Interviewer: How does a nanobody grip a helical surface where small hydrophobic patches lie among charged side chains, many of them acidic? That is the problem posed by our target, a bacterial homolog of the phosphate-specific transport system accessory protein PhoU.

The target sequence is: MKKASEIGHTVKAFDEDLGGLRALICEMGGLTEIALTSTLEALIHSNKELAAQIVEKDKEIDALEIEAERVAMRIISLRAPLADDLRDVIAAMKISGILERMADYAKNIAKRVPILQNMVSIHPVPVLPVMGEMVSEMVRNVLDAYAARDPKKALHVAEYDMEVDGLYNNLFRILLTYMMEDSGRISTCIHLMFIAKNLERIGDHATNIAEMVYFAATGKQMPERTRGKDLLASEGS

The starting nanobody is: EVQLVESGGGVVQPGGSLRLSCVASRITVSSKAMAWYRQTPGNQRDWLATIYRFGITLYADSVKGRFTVSRDNAKNTVYLQMNSLRPEDTALYYCRDGLGYYWGQGTLVTVSS

Modelled complex:
């Protein structure tokens, strides 16, 4: 039998490895949250300097994803983690990929900022900033749920996504109406639709992270929920 | 309603320093992106710096290395420390929630000899 001190040192070394991986994910998460928030800030205030910094800062998130995945694979290969710990490593690896994709969607929105400054002005579409605020809150809450290993908070984030889908459907209909009223608005409205779709996708990814948090904490898949249908298919139900 | 009150402006010589304060009510500065802007007459407001959750900060190139944004969560206050001030820093300075729509009155900074 191993000595008690050897068993204690092995468990401590593994806990330090898991802690390091979790710290990488939290760092990625913080940078992803900032990418979204600063993108919305740049969009709302037409700040192309900030938008350019967001695009450049994405390289940091990409590098952290590579490191997090490398560390996760190393832990699996060298430590042979058991049940709960294996779920944590698998969740962290999947979450790192999801965070990088969320940051890419934020970058895509930021790239529209200088384009919109050169286009036909339309009245503000207040649903878009509201949708942005809701998606930002989802991202913040899901990262807090990850950090706390809190499956209840993760469930709440997933339920909130239906409200974001509702706002997306409303915004889509508003922009479609604007385009039908004035063909001179079509190009501007298309960029706003692109932004709204990217926000909706960030919300979907926040829900995916919530599912991983729930799985890591409970060992079970998150209960299914009824998603709203796409805006274009909402009737007939 | 949300209120953001800027203070700490004044007259300072080139090379000098000032610290601006922004006291918030009805929002928690630690949970928001809090930003500083400035405006010269006849120009649009220029973004200077934003502080995000976890203390991460972004700066406009024109002020990077000279200005530092920070916050005191207990006082619900955001600060802008301005060092190595130049005459072109003369402006009306505003604090805001980075996603907010409303501007306050701001605080005037004048850099002249």
């Amino acid at each position: 039998m191993k000595k008690a001190s050897e068993i204690g040192h092995t468990v401590k070394a593994f806990d330090e490895d898991l802690g390091g991986l979790r710290a990488l994910i939290c760092e990625m998460g913080g940078l992803t949250e900032i990418a979204l928030t600063s993108t919305l800030e740049a969009l709302i205030h037409s700040n192309k300097e900030l938008a350019a910094q967001i695009v450049e800062k994405d390289k940091e998130i990409d590098a952290l994803e590579i490191e997090a995945e490398r560390v996760a694979m190393r832990i699996i290969s060298l430590r042979a983690p058991l049940a709960d710990d294996l779920r944590d490593v698998i969740a962290a690896m999947k979450i790192s990929g999801i965070l990088e994709r969320m940051a890419d969607y934020a970058k895509n929105i930021a790239k529209r900022v200088p384009i919109l400054q050169n286009m036909v002005s339309i009245h503000p579409v207040p649903v878009l900033p509201v949708m942005g605020e809701m998606v930002s809150e989802m991202v913040r809450n899901v990262l807090d749920a990850y950090a706390a290993r809190d499956p209840k908070k993760a469930l709440h984030v997933a339920e909130y996504d239906m409200e974001v889908d509702g706002l997306y459907n409303n915004l889509f209909r508003i922009l479609l109406t604007y385009m039908m009223e004035d063909s001179g608005r079509i190009s501007t409205c298309i960029h706003l639709m692109f932004i709204a779709k990217n926000l909706e996708r960030i919300g979907d990814h926040a829900t995916n992270i919530a599912e991983m948090v729930y799985f890591a904490a409970t060992g079970k898949q998150m209960p299914e929920r009824t998603r709203g249908k796409d805006l274009l298919a909402s009737e007939g139900s | 309603e949300v209120q953001l009150v800027e203070s700490g402006g004044g007259v300072v010589q080139p090379g000098g320093s000032l610290r601006l304060s922004c006291v918030a009510s009805r929002i928690t500065v630690s949970s928001k992106a809090m930003a500083w802007y400035r405006q010269t007459p006849g120009n649009q407001r220029d973004w200077l710096a934003t502080i995000y959750r976890f203390g991460i900060t972004l700066y406009a190139d024109s002020v990077k290395g000279r200005f530092t944004v920070s916050r005191d969560n207990a006082k619900n206050t955001v600060y802008l420390q301005m060092n190595s001030l130049r005459p072109e820093d003369t402006a009306l300075y505003y604090c805001r929630d980075g996603l907010g729509y409303y501007w306050g009155q701001g605080t005037l900074v004048t850099v002249s000899s």

Designer: Every structure and every effect on binding here comes from computation, not experiment. Numbering runs sequentially along each chain, without an antibody scheme.

Interviewer: Take asparagine in place of the binder's Ser31, which grazes target Arg140 from CDR1, and arginine in place of Tyr59, whose CDR2 backbone hydrogen-bonds to target Gln53. Does that raise, lower or preserve predicted binding?

Designer: It raises it, so this mutant becomes the working design. Asn31 has no steady contact and Arg59 keeps the backbone bond, which leaves the gain unexplained.

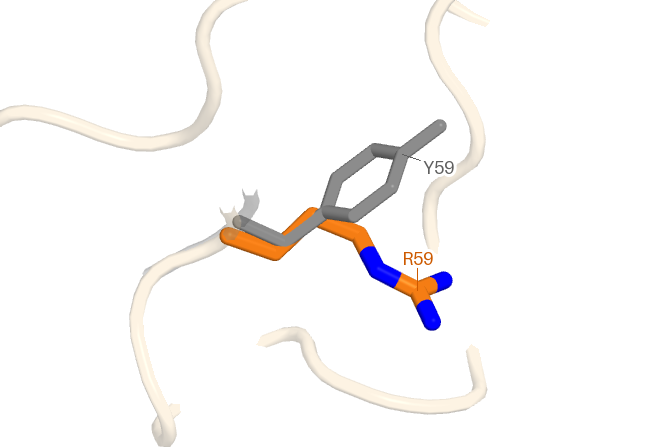
Arginine in place of Tyr59, old side chain gray and new orange, with no target residue (blue in other close-ups) near enough to draw. Dashes in these pictures mark polar contacts in a single prediction; some don't hold up in repeat predictions, and the text doesn't count them.

Interviewer: What affinity change is expected from phenylalanine in place of Arg59, with leucine in place of Tyr101, a CDR3 residue resting on target Ile44?

Designer: An increase, and both mutations carry forward. Phe59 still bonds to target Gln53 through its backbone, while Leu101 only brushes target Ile44 and His45. These contacts offer no clear reason.

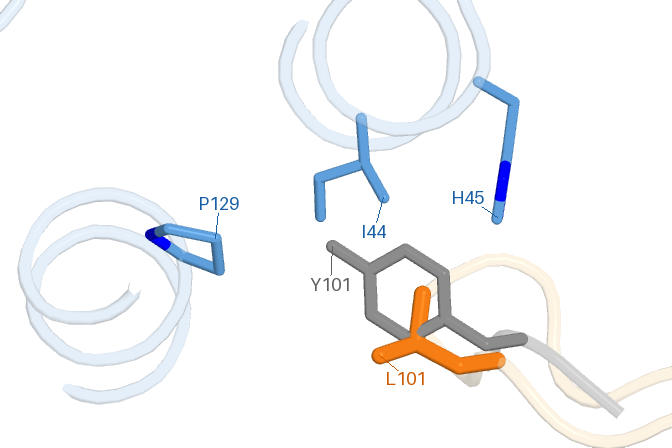
Leucine in place of Tyr101, with target Ile44, His45 and Pro129.

Interviewer: In CDR2, Tyr52 lies against target Ile34, Thr37 and Ser38 and hydrogen-bonds to Glu41. In CDR3, Leu99 covers target Leu40, Glu41 and Ile44. True or false: with histidine in place of each, predicted binding is less tight than the working design's.

Designer: True, far less tight. His52 bonds to target Thr37 and Ser38 instead of Glu41. His99 bonds to target Glu133 and the Thr37 backbone but leaves Ile44. The new polar contacts apparently cannot repay what is lost.

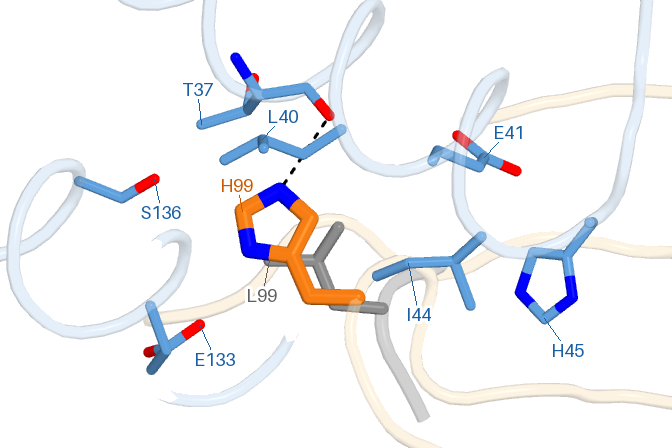
Histidine in place of Leu99, with target Thr37, Leu40, Ile44 and Glu133.

Interviewer: Consider asparagine in place of Ala33, which grazes target Thr37 from CDR1, and aspartate in place of Arg96, which leans on and hydrogen-bonds to target His45 from CDR3. Stronger or weaker?

Designer: Much weaker, by prediction. Both new residues hydrogen-bond to those same partners, and binder Tyr37 gains a bond to target Glu41, but binder Tyr52 loses its hold on target Thr37 and Glu41. That disturbance may outweigh the additions.

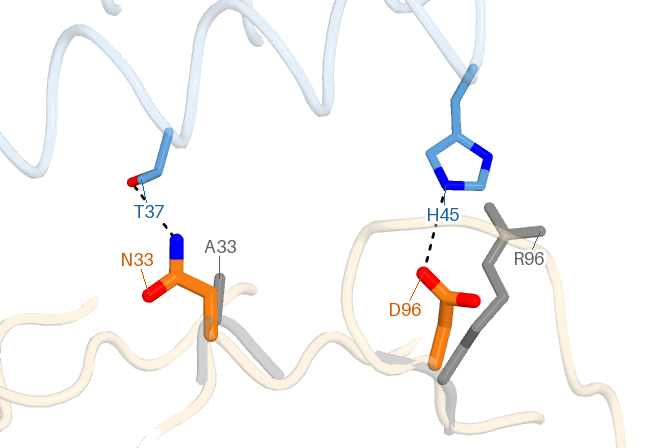
Aspartate in place of Arg96 and asparagine in place of Ala33, with target Thr37 and His45.

Interviewer: With leucine in place of that same Arg96, and valine in place of Ile56, which meets target Ile34 from CDR2, is binding tightened or loosened?

Designer: Tightened, the prediction suggests, and both join the working design. Val56 retains target Ile34. Leu96 only skims target His45, but the binder's framework Tyr37 now settles against that histidine. This aromatic contact may help, though neither mutation can be credited alone.

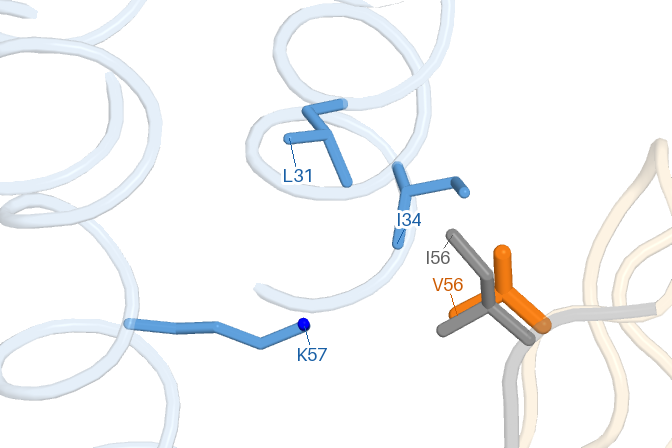
Valine in place of Ile56, with target Leu31, Ile34 and Lys57.

Interviewer: Does binding improve on the working design with tryptophan in place of Tyr52, the partner of target Glu41, and isoleucine in place of Leu101, which brushes target Ile44?

Designer: No, predicted binding declines sharply. No reliable bound arrangement emerges, so the new contacts are unknown. Tryptophan may be too bulky for the tyrosine's niche.

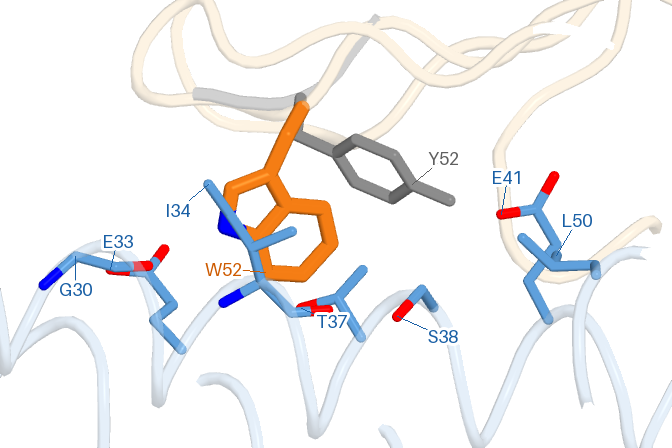
Tryptophan in place of Tyr52, overlaid on the earlier pose, with target Ile34, Thr37, Ser38 and Glu41.

Interviewer: In CDR2, Arg53 forms salt bridges with target Glu33 and Asp144, close to Arg140, and Leu58 rests on target Leu50 and Lys57. Does threonine in place of Arg53, with methionine in place of Leu58, raise, lower or preserve binding?

Designer: It greatly lowers predicted binding, and the mutant cannot be placed with confidence. Losing the salt bridges is a plausible cause, since threonine is short and uncharged, but methionine may contribute.

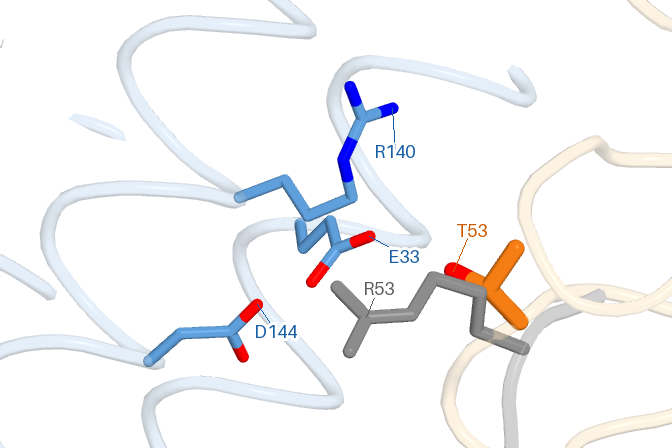
Threonine in place of Arg53, overlaid on the earlier pose, with target Glu33, Arg140 and Asp144.

Interviewer: What is the expected affinity change for histidine in place of Leu58, plus serine in place of Gly100, whose CDR3 backbone bonds to target His45?

Designer: A large decrease. The binder shifts, neither new residue holds a steady contact, and its Phe54 and Val56 leave target Gly30 and Ile34. Histidine may suit the leucine's greasy patch poorly, or serine may distort the loop.

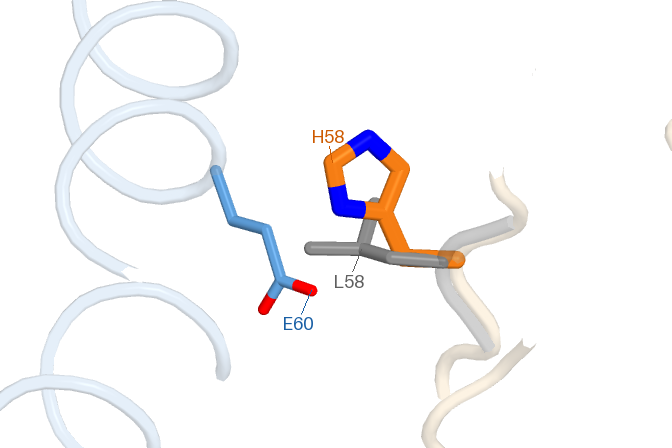
Histidine in place of Leu58, with target Glu60 and the old binder overlaid on the new pose.

Interviewer: Now glutamine in place of Ala35, which grazes target Glu41 from CDR1, and tyrosine in place of Val56, on target Ile34. True or false: this mutant binds less tightly.

Designer: True, and the predicted loss is large. Its position on the target is uncertain. Both side chains grow, so crowding is a reasonable guess.

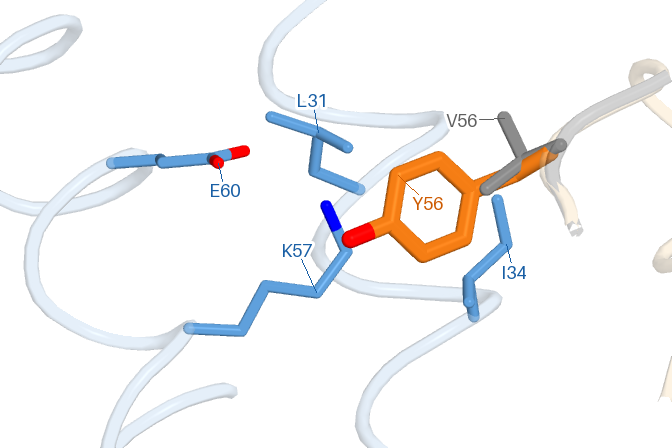
Tyrosine in place of Val56, overlaid on the earlier pose, with target Leu31, Ile34, Lys57 and Glu60.

Interviewer: Take phenylalanine in place of Tyr52, and alanine in place of Gly98, another CDR3 residue whose backbone bonds to target His45. Is that a stronger or weaker binder?

Designer: Far weaker, as modelled, with no dependable structure of the complex. Phenylalanine lacks the hydroxyl for bonding to target Glu41, and alanine restricts the backbone more than glycine does. Either could be responsible.

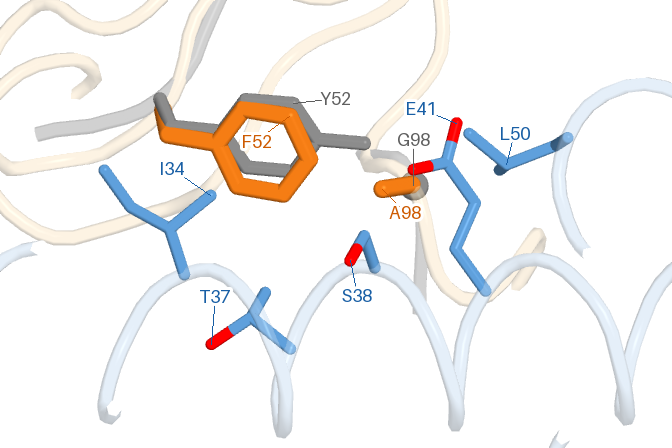
Phenylalanine in place of Tyr52 and alanine in place of Gly98, overlaid on the earlier pose, with target Ile34, Thr37, Ser38 and Glu41.

Interviewer: With aspartate in place of Leu96 and glutamine in place of Gly98, both beside target His45, is binding tightened or loosened?

Designer: Loosened greatly, by the look of the prediction, and no contacts can be trusted. Aspartate at 96 again accompanies a loss, perhaps because the surface is already acidic, though replacing the glycine may also matter.

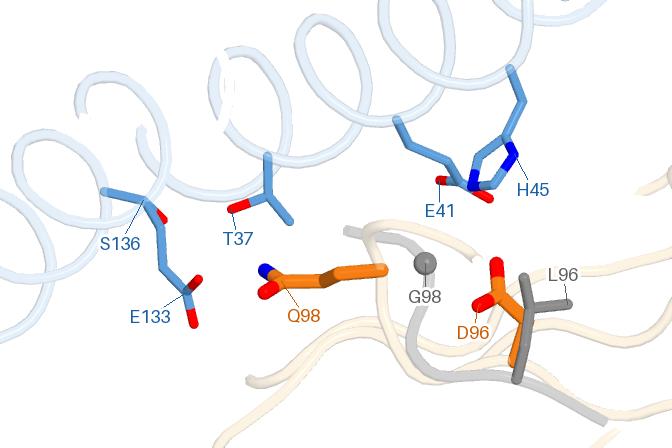
Glutamine in place of Gly98 and aspartate in place of Leu96, overlaid on the earlier pose, with target Glu41, His45 and Glu133.

Interviewer: Does binding improve with glutamine in place of Tyr52 and threonine in place of Leu99, which now spans target Leu40, Glu41, Ile44 and Glu133?

Designer: No, computed binding falls steeply. Gln52 bonds to target Thr37 and Ser38 but misses Glu41, and Thr99 reaches only target Leu40. The smaller side chains probably cover too little surface.

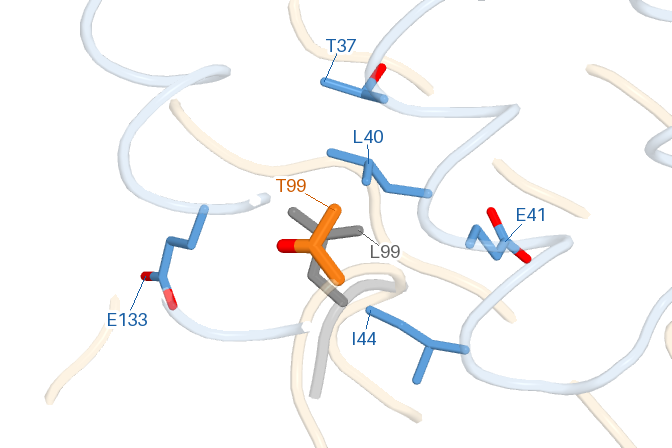
Threonine in place of Leu99, with target Leu40, Glu41, Ile44 and Glu133.

Interviewer: Take tyrosine in place of Val56 and aspartate in place of Leu58, which between them touch target Ile34, Leu50 and Lys57. Is binding raised, lowered or preserved?

Designer: Predicted binding is much lower, with no convincing placement. Although target Lys57 offers an opposite charge, aspartate probably cannot replace leucine's nonpolar contact, and tyrosine may again be too big.

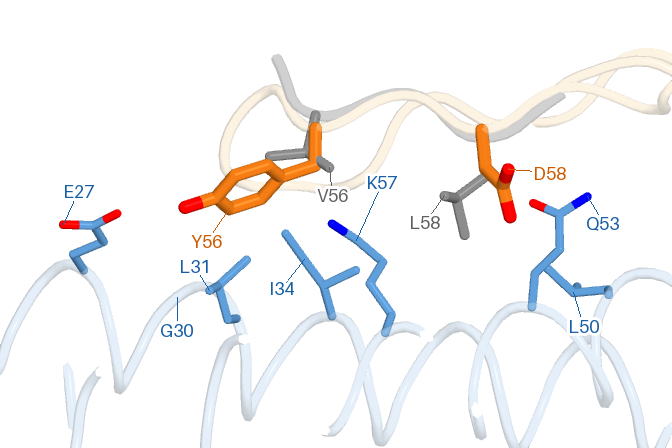
Aspartate in place of Leu58 and tyrosine in place of Val56, overlaid on the earlier pose, with target Ile34, Leu50 and Lys57.

Interviewer: What affinity change is expected from aspartate in place of Gly100, bonded to target His45, and proline in place of Leu101, lightly touching target Ile44?

Designer: A large decrease. Neither keeps a steady contact, the binder moves, and its Phe54 and Leu99 lose target Gly30 and Glu41 respectively. Both mutations limit backbone freedom, which may reshape CDR3.

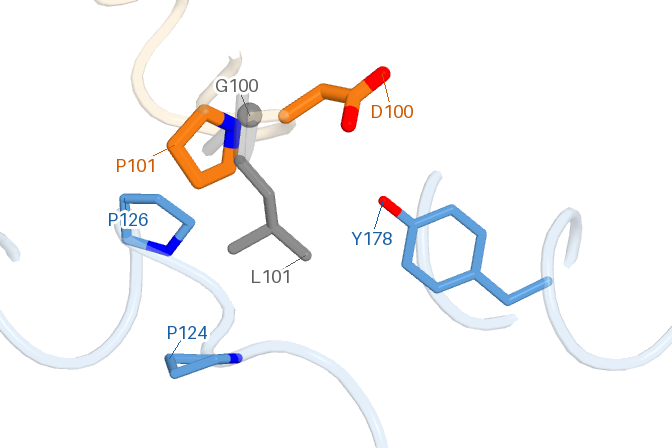
Aspartate in place of Gly100 and proline in place of Leu101, with target Pro124, Pro126 and Tyr178 and the old binder overlaid on the new pose.

Interviewer: True or false: histidine in place of Tyr52, with glycine in place of Leu96, which skims target His45, gives less tight binding.

Designer: True, by a wide predicted margin. His52 again trades target Glu41 for bonds to Thr37 and Ser38. Binder Trp103 gains contact with target His45, but binder Gly100 loses its bond there. Histidine seems a poor substitute, and glycine may slacken the loop.

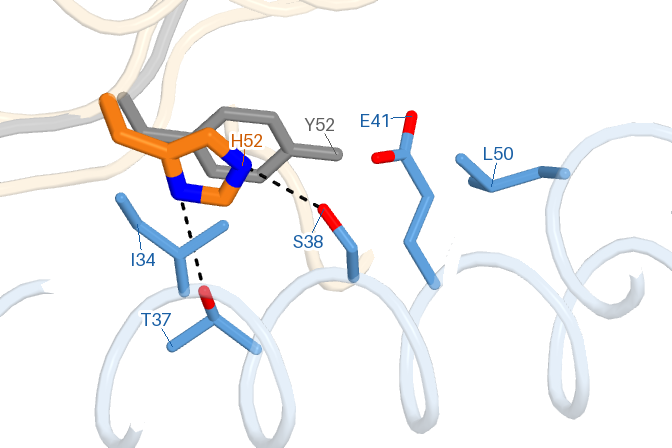
Histidine in place of Tyr52, with target Ile34, Thr37, Ser38 and Glu41.

Interviewer: Consider glutamine in place of Phe59, backbone-bonded to target Gln53, and arginine in place of Leu99, over target Leu40 and Ile44. Stronger or weaker?

Designer: Far weaker in the prediction, which yields no trustworthy complex. Position 99 seems to need a nonpolar side chain despite the nearby glutamates, although glutamine's share is unknown.

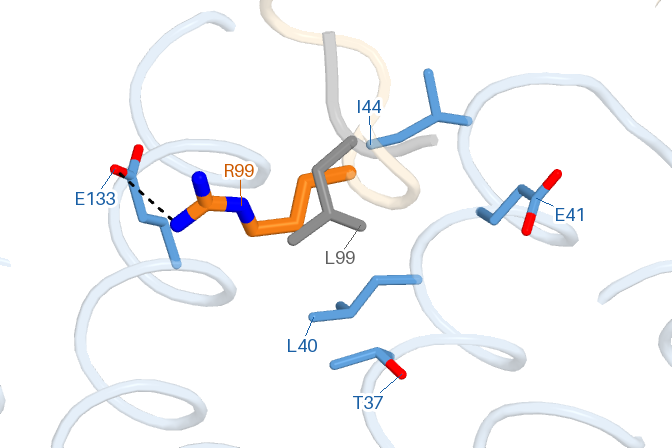
Arginine in place of Leu99, with target Leu40, Glu41, Ile44 and Glu133.

Interviewer: Which design comes out best overall?

Designer: The working design carrying Asn31, Val56, Phe59, Leu96 and Leu101, predicted to bind far better than the start, with a confidently modelled interface.

Its sequence is: EVQLVESGGGVVQPGGSLRLSCVASRITVSNKAMAWYRQTPGNQRDWLATIYRFGVTLFADSVKGRFTVSRDNAKNTVYLQMNSLRPEDTALYYCLDGLGLYWGQGTLVTVSS

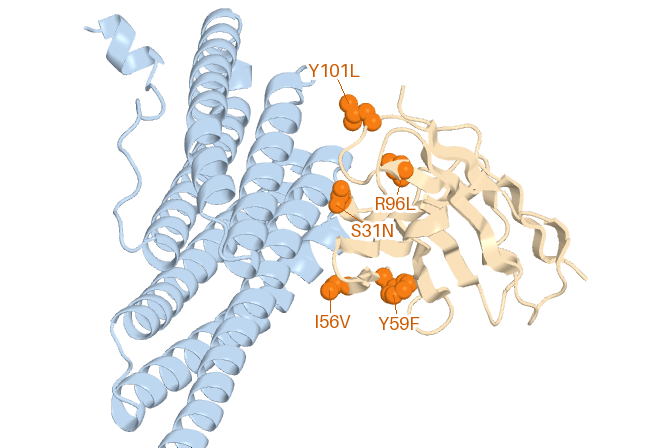
The whole final complex, target pale blue and binder pale orange, with side chains that differ from the start as orange spheres.

Interviewer: What does this target want from a binder?

Designer: The mutations come in pairs, so preferences at single positions are inferences. In CDR2, the predictions favor tyrosine at 52, with its ring against the helix and its hydroxyl available to target Glu41, and arginine at 53 for target Glu33 and Asp144. They favor modest aliphatic side chains nearby: valine at 56 for target Ile34, and leucine at 58 for target Leu50 and Lys57.

In CDR3, they favor leucine at 99 over target Leu40 and Ile44, flanked by glycines whose backbones bond to target His45. Around this core, binder Lys32 pairs with target Glu133, binder Trp47 covers target Leu50 and its neighbors, and binder Tyr37 meets target His45.

There appears to be room for change at binder positions 31, 59, 96 and 101, whose final side chains touch little. The predictions argue against aspartate at 96, a bulky ring at 56, polar residues at 58 or 99, and replacing Tyr52, Arg53 or either flanking glycine, even where a replacement offers extra hydrogen bonds.